Designing a minibinder for an acidic strand surface

How does a small protein grip a surface crowded with charge? The target is an orphan protein, or possibly one domain of it, and the site lies mostly on strands, where many carboxylates mix with basic, aromatic and aliphatic side chains. Polar groups are comfortable in water, so a binder that covers them has to offer suitable partners in exchange.

Target sequence: MSEIQFLNVDLELESKHDISALVEDLKRNAVVLHYDKDDYRELARIESSAEVTSPNKAINHLCELIESCSKAALKQWLGCKKRTFDIGFTSGTSPKCYSQAIDVDTLLRISAIGAGIEITLYPIEK

Starting binder, 65 residues: DAKVVEYIRRTLAEAGAELLEATLVQDINEEGAVEWLVRYRSGNRVKYLRFLVPAELYQEIRASR

Folding the sequences together gives this model.
């Protein structure tokens, strides 16, 4: 029997330009899972360091961090080609129906900072 | 490859997380990155991550000794 659960929300960033100021600002109150770059792009994944039990709470925490960034970090944020909240769940067969909501206030907040949403189902095999 | 797994392990360790398992999902994707499925421990929780390595960095890691 495999159980569906919410894991966390990862903020996914991709930019052709430097995002180091943005990453440093986020690092103070979030976990930078990795920040890597080559000649063509910079990639980062950041997740909330707070204990979060729902996508709605995780997203609101990350939005607050973005909204309070320095002007330099916000410029880098706006210059990203990808700014996405990746909502992660384990896949599974129980419960038969699984539901998580993102409320309208959260959706407005996401839109206001110019971010998207992605849903990722992870295998939990056996 | 073991070299890439060790890179992922080190990267997660710097973030305070313990690598449990890493599986290649896709070699170079449409956007020029290699995607790995990573299972890791952070505090008391086991979590999952899509770890994306930029293609040139991926090649450098695999070419290292």
């Amino acid at each position: 029997m495999s159980e569906i659960q919410f894991l966390n929300v990862d903020l996914e960033l991709e930019s052709k330009h430097d995002i180091s100021a943005l990453v440093e600002d986020l690092k103070r109150n979030a976990v930078v899972l990795h920040y890597d770059k080559d000649d063509y792009r910079e990639l980062a994944r950041i997740e909330s360091s707070a204990e979060v039990t729902s996508p709605n709470k995780a997203i609101n925490h990350l939005c607050e961090l973005i909204e309070s960034c320095s002007k330099a970090a916000l410029k880098q944020w706006l210059g990203c080609k990808k700014r996405t909240f990746d909502i992660g769940f384990t896949s599974g067969t129980s419960p038969k129906c699984y539901s998580q909501a993102i409320d309208v206030d959260t959706l407005l907040r996401i839109s206001a900072i110019g971010a998207g949403i992605e849903i990722t189902l992870y295998p939990i095999e056996k | 490859d073991a070299k890439v797994v060790e890179y992922i392990r080190r990267t997660l360790a710097e973030a305070g997380a313990e690598l449990l398992e890493a599986t290649l999902v896709q070699d170079i994707n449409e956007e020029g990155a290699v995607e790995w499925l990573v299972r890791y421990r952070s505090g008391n929780r086991v979590k999952y991550l899509r770890f994306l390595v930029p293609a040139e960095l991926y090649q450098e890691i695999r070419a290292s000794r």

Every structure and outcome here comes from computation, and none from a laboratory measurement. Each round mutates the binder and compares it with the baseline, the best design up to that point.

1. What does L57D do in the binder's second helix, where leucine rests against target D36? Prediction: The modelled interaction gets much weaker, and L57 stays. No reliable binding arrangement emerges, plausibly because the new carboxylate is repelled by target D36 and nearby D38.

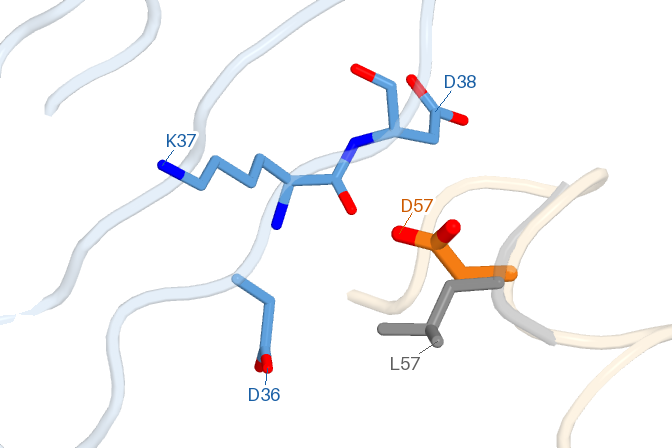
L57D is laid onto the earlier design's pose near target D36, K37 and D38, with the old side chain gray, the new one orange and target residues blue. Throughout, dashed lines are the polar contacts of just the one model drawn; the text goes by what most predictions agree on, which may be fewer bonds.

2. Binder R50, on the third strand, forms salt bridges with target E12, D86 and E118, contacts T120 and Y122, and makes a backbone hydrogen bond to target R45. How does R50E fare? Prediction: It underperforms badly in silico and is dropped. The binder cannot be placed with confidence, and a negative charge facing three acids is the likely cause.

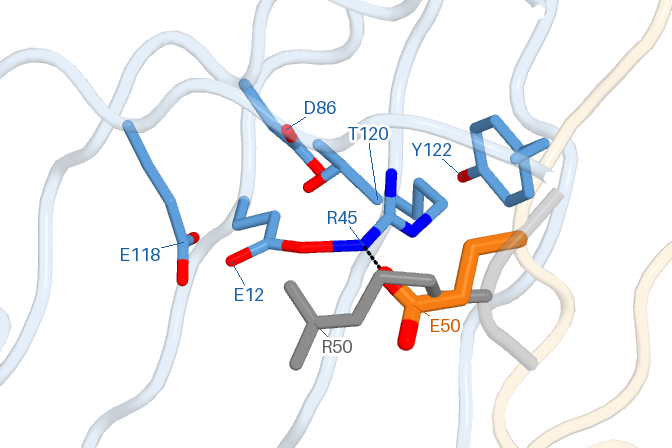
R50E is shown with target E12, R45, D86, E118, T120 and Y122.

3. In the second helix, binder E56 touches target D38 and Y40, makes a backbone hydrogen bond to D38, and lies near the like charges of D38 and D39. What follows from E56F? Prediction: Predicted affinity decreases sharply, so E56 remains. The variant's position is uncertain; a bulky, nonpolar ring may fit poorly beside this polar loop.

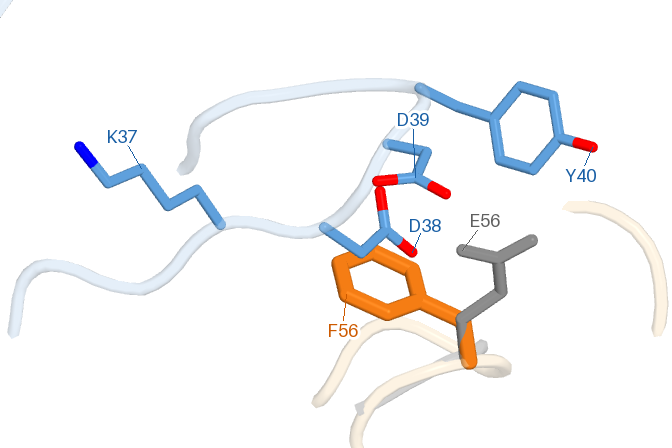
E56F is overlaid on the earlier design's pose beside target K37, D38, D39 and Y40.

4. What happens with L49F, where the third-strand leucine lies against target L33 and R45? Prediction: The modelled interaction gets stronger, and F49 enters the baseline. It keeps both partners, although binder R50 loses contact with target T120 and Y122. The broader ring probably covers the target's leucine and long arginine side chain more fully.

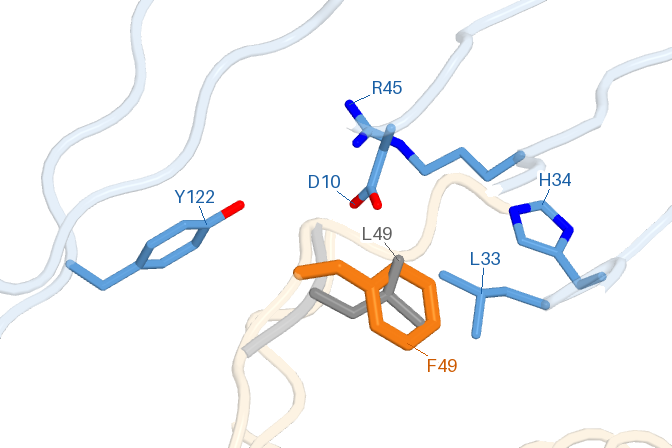
L49F appears among target D10, L33, H34, R45 and Y122.

5. Further along that strand, binder F51 leans on target H34. What does the added hydroxyl of F51Y change? Prediction: The variant outperforms the baseline in silico and replaces it. Y51 retains the histidine contact and also touches and hydrogen-bonds to target D36. The gain likely comes from supplying a donor to the carboxylate while preserving the ring's fit.

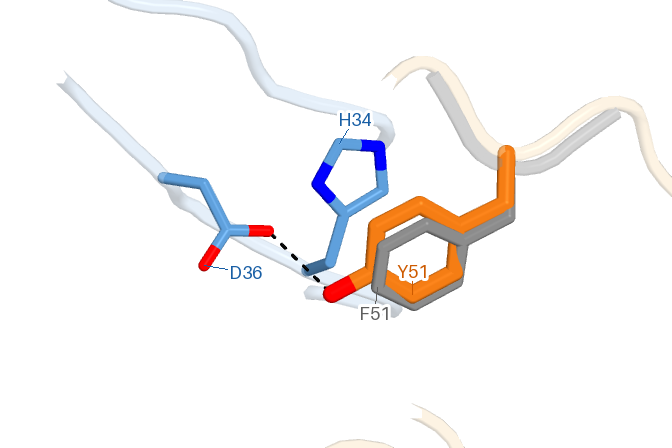
F51Y is shown beside target H34 and D36.

6. Binder P54 ends the third strand against target D36, K37, D38 and L43, while binder L57 touches target D36. What is the effect of P54N+L57Y? Prediction: This is expected to be a much weaker binder, and neither mutation is kept. There is no dependable model of its contacts. Lost proline rigidity or crowding by tyrosine could be responsible, but the round cannot separate them.

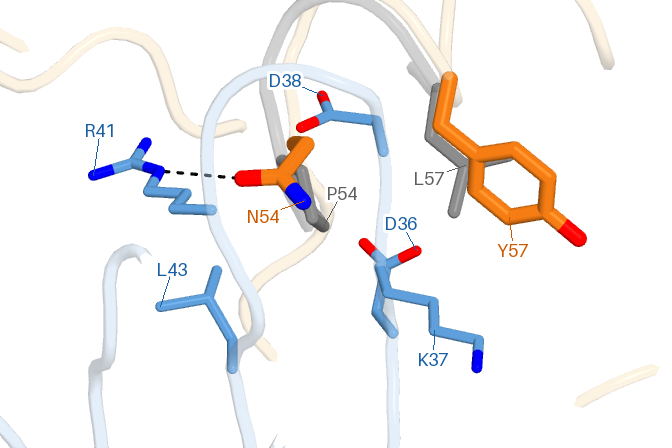
P54N+L57Y is drawn with target D36, K37, D38, R41 and L43.

7. Binder A33 and V53, on the second and third strands, each only graze target L43. How does A33I+V53L compare? Prediction: Predicted affinity increases, and both mutations join the baseline. I33 meets target R41 and L43, and L53 reaches target D36. Binder R50 also regains target Y122 and no longer sits near the like charge of target K82. The larger side chains may fill spare space, though neither can be credited alone.

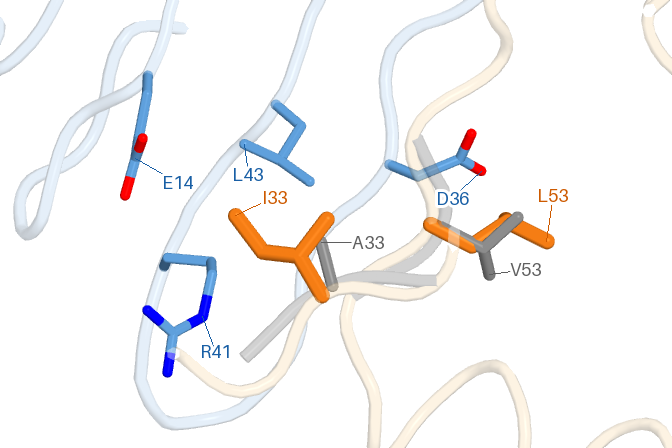
A33I+V53L appears with target E14, D36, R41 and L43.

8. What comes of L52K, at a third-strand leucine that touches target E12? Prediction: The modelled interaction is about as strong as before, so L52 stays. Lysine keeps the contact and adds a salt bridge to E12, but approaches positively charged target K82, while binder R50 loses target T120 and Y122. These effects may cancel.

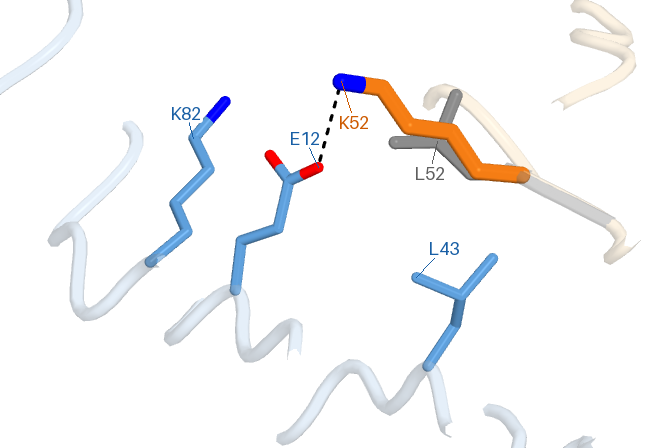
L52K is shown near target E12, L43 and K82.

9. Binder E21, on the first strand, has no consistent target contact, and loop residue E31 makes a backbone hydrogen bond to target R41. What does E21D+E31N do? Prediction: It performs on a par with the baseline in silico and is not adopted. D21 likewise has no lasting partner, and N31 preserves the backbone bond, which probably explains the tolerance. Binder R50 loses its contact with target Y122.

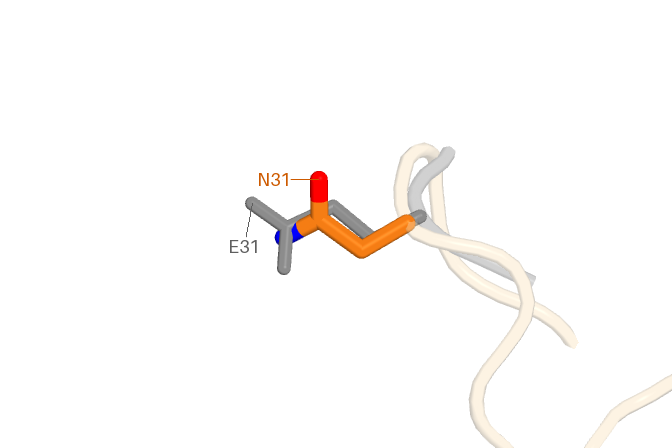
E31N is shown with no target residue close enough to be drawn.

10. In the first helix, binder Y7 rests against target D36 and hydrogen-bonds to it. How does Y7V fare? Prediction: Predicted affinity decreases, and Y7 is retained. Valine makes no steady contact with the target, presumably because it is too short to span the gap and has no side-chain donor.

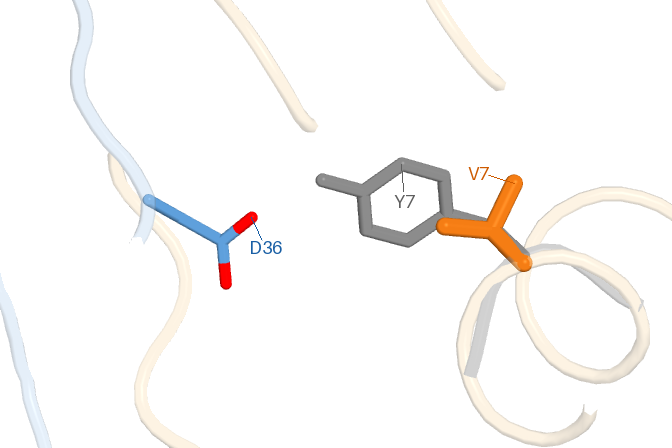
Y7V is drawn with target D36.

11. What if Y7R replaces that same tyrosine, with its packing and hydrogen bond to target D36? Prediction: The variant underperforms in silico, leaving the baseline as it is. Arginine does form a salt bridge with D36. A flexible, charged chain apparently cannot replace the combined packing and hydrogen bonding of the tyrosine.

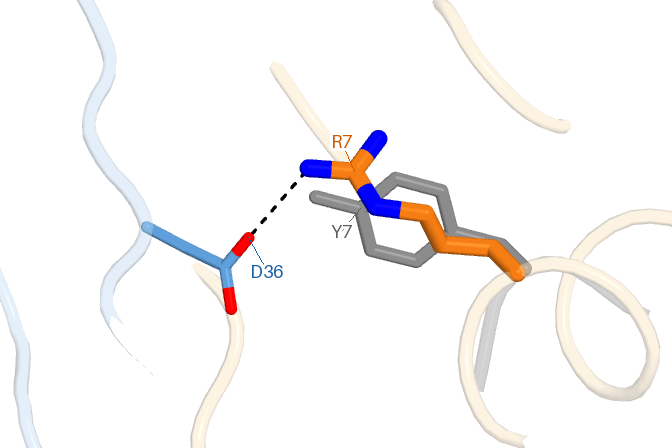
Y7R appears beside target D36.

12. On the second strand, binder R39 touches target E125 and forms a salt bridge with it. What follows from R39E? Prediction: Predicted affinity is essentially unchanged, and R39 stays. Glutamate has no steady partner, and binder L37 loses target P123. Meanwhile binder E31 gains a salt bridge to target K81, and binder G32 a backbone hydrogen bond to target R41. Either these compensate or the original ion pair contributes little.

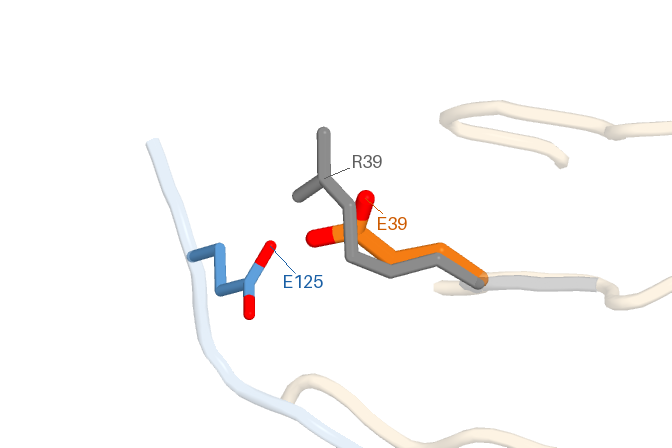
R39E is shown with target E125.

13. Does E31D matter in the binder loop whose backbone hydrogen-bonds to target R41? Prediction: The modelled interaction holds level, and the baseline keeps E31. Aspartate makes the same bond, consistent with a main-chain contact that depends little on side-chain length.

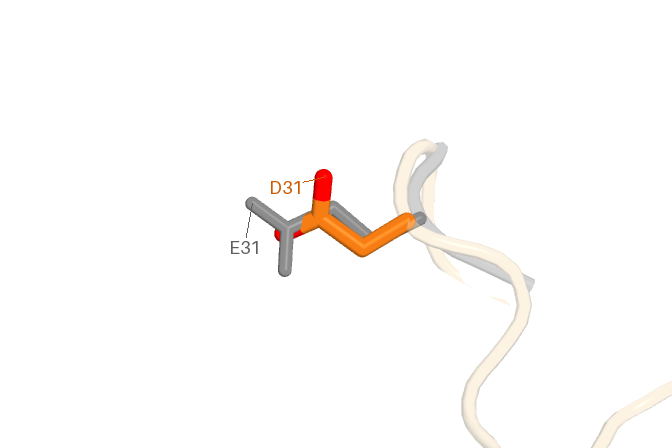
E31D is seen close up, with no target residue near enough to include.

14. Binder Y48, on the third strand, lies against target L7 and Y122. What is the effect of Y48F? Prediction: The variant is expected to bind about equally well and is not carried forward. Phenylalanine touches both partners, suggesting that the ring does the work here and the hydroxyl is dispensable.

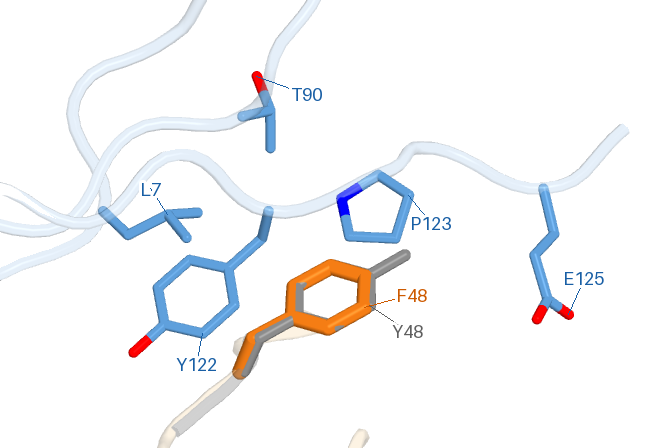
Y48F appears among target L7, T90, Y122, P123 and E125.

15. What does Y51W do where tyrosine contacts target H34 and hydrogen-bonds to target D36? Prediction: The modelled interaction gets far weaker, so Y51 remains. Tryptophan makes both of those contacts, and binder R50 loses target T120 and Y122, a loss tolerated in earlier rounds. The contacts therefore do not explain the drop, although the larger ring may strain the fit.

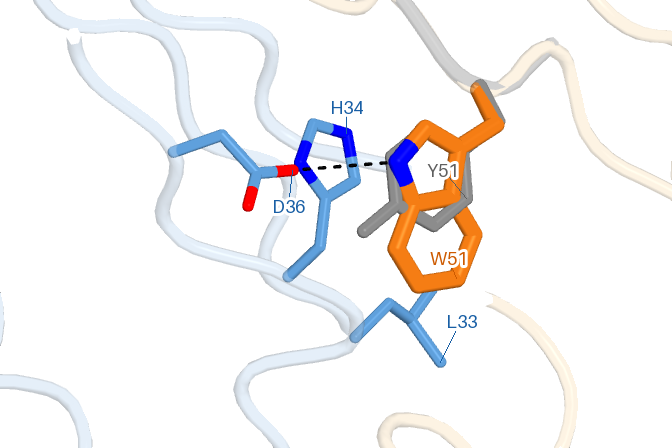
Y51W is drawn with target L33, H34 and D36.

16. How does R50A compare, given the arginine's salt bridges to target E12, D86 and E118 and its packing against target T120 and Y122? Prediction: It roughly matches the baseline in silico, and R50 stays. Only the backbone hydrogen bond to target R45 survives. The bridges may barely repay the cost of shedding water and sitting near that positive target residue. The drop with R50E thus seems to reflect added repulsion more than lost attraction.

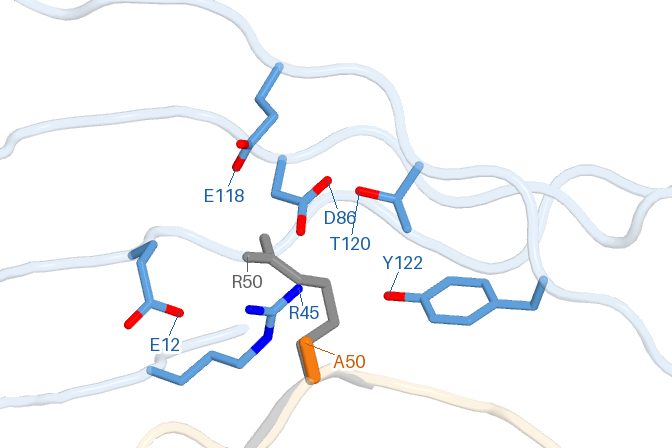
R50A is shown among target E12, R45, D86, E118, T120 and Y122.

17. Binder V46, early in the third strand, just brushes target L7. What happens with V46W? Prediction: Predicted affinity hardly moves, and V46 is kept. Tryptophan only skims target L7 and T90, so its extra bulk probably finds little surface to cover.

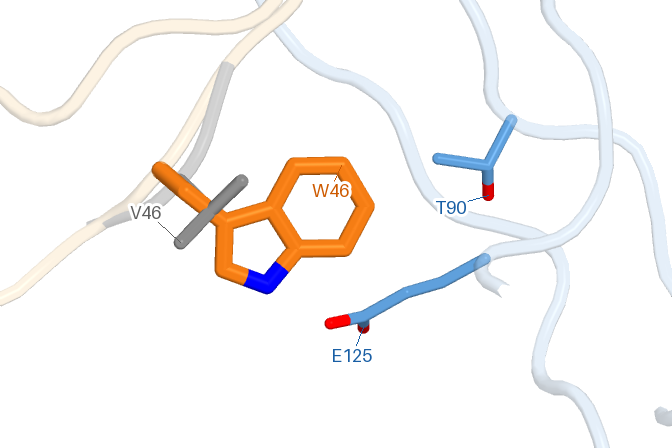
V46W appears near target T90 and E125.

18. What comes of Y51K, which exchanges the ring against target H34 and the hydroxyl bonded to target D36 for a charged chain? Prediction: This is expected to be a weaker binder and is set aside. Lysine still touches H34 and forms a salt bridge with D36, but binder T11 loses its contact with H34. Tyrosine's rigid shape may serve both target residues better.

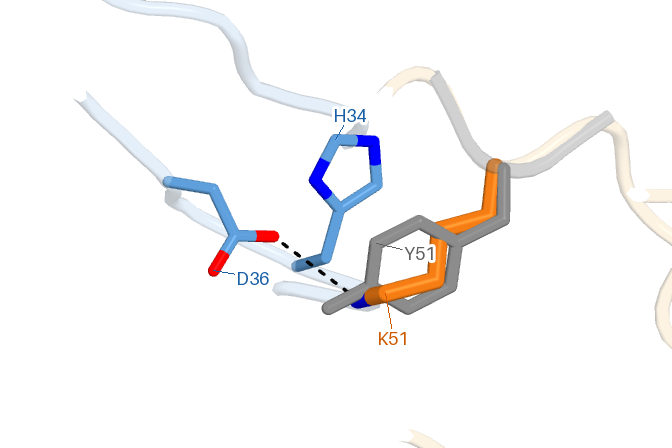
Y51K is drawn beside target H34 and D36.

19. Binder E56 touches target D38 and Y40, bonds to D38 through the backbone, and sits near acidic target D39. How does E56S fare? Prediction: The modelled interaction stays much the same, and E56 remains. Serine keeps both D38 contacts and removes the like-charge pairing, but loses target Y40, while binder R39 loses its salt bridge to target E125. Set against E56F, this suggests that a bulky ring is the difficulty and glutamate itself is optional.

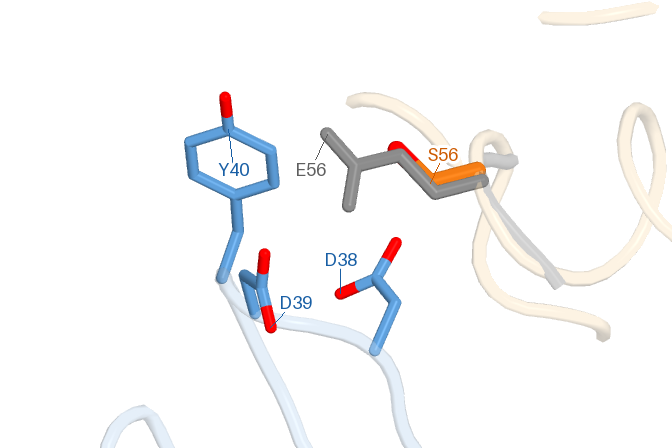
E56S is shown with target D38, D39 and Y40.

The best design overall is the baseline from round 7, carrying A33I+L49F+F51Y+V53L. It is expected to be a much stronger binder than the start, and its interface is predicted with confidence.

Final binder: DAKVVEYIRRTLAEAGAELLEATLVQDINEEGIVEWLVRYRSGNRVKYFRYLLPAELYQEIRASR

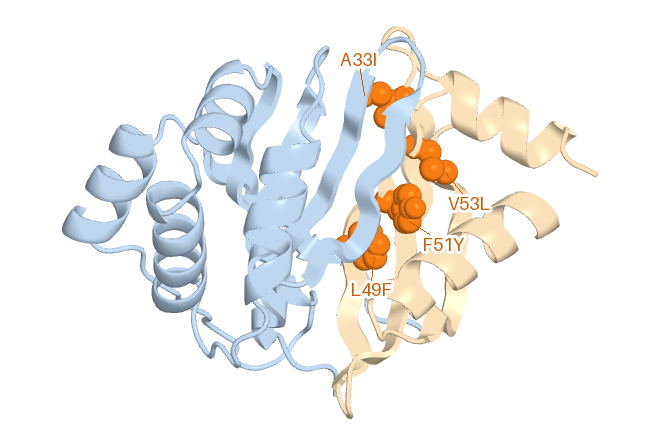
The whole final complex has the target in pale blue and the binder in pale orange, with side chains that differ from the start as orange spheres.

The predictions favor an interface built along the binder's third strand, with aromatic rings matched to their partners. Position 49 prefers phenylalanine to leucine against target L33 and R45, and position 48 accepts tyrosine or phenylalanine against target L7 and Y122. Target H34 and D36 are a focal point: tyrosine is the best residue tried at binder positions 51 and 7, each combining packing with a hydrogen bond to D36. Around them, the models favor binder I33 and L53 as a pair, with P54 and L57 left in place.

The predictions argue against acids at binder positions 50 and 57, phenylalanine at 56, tryptophan at 51 and valine at 7. They also give little reward for salt bridges alone: positive residues at binder positions 7 and 51 underperform tyrosine, lysine at 52 adds nothing, and position 50 tolerates alanine. For all its charge, this target is modelled to prefer well-fitted nonpolar surfaces and accurately placed neutral hydrogen-bond donors.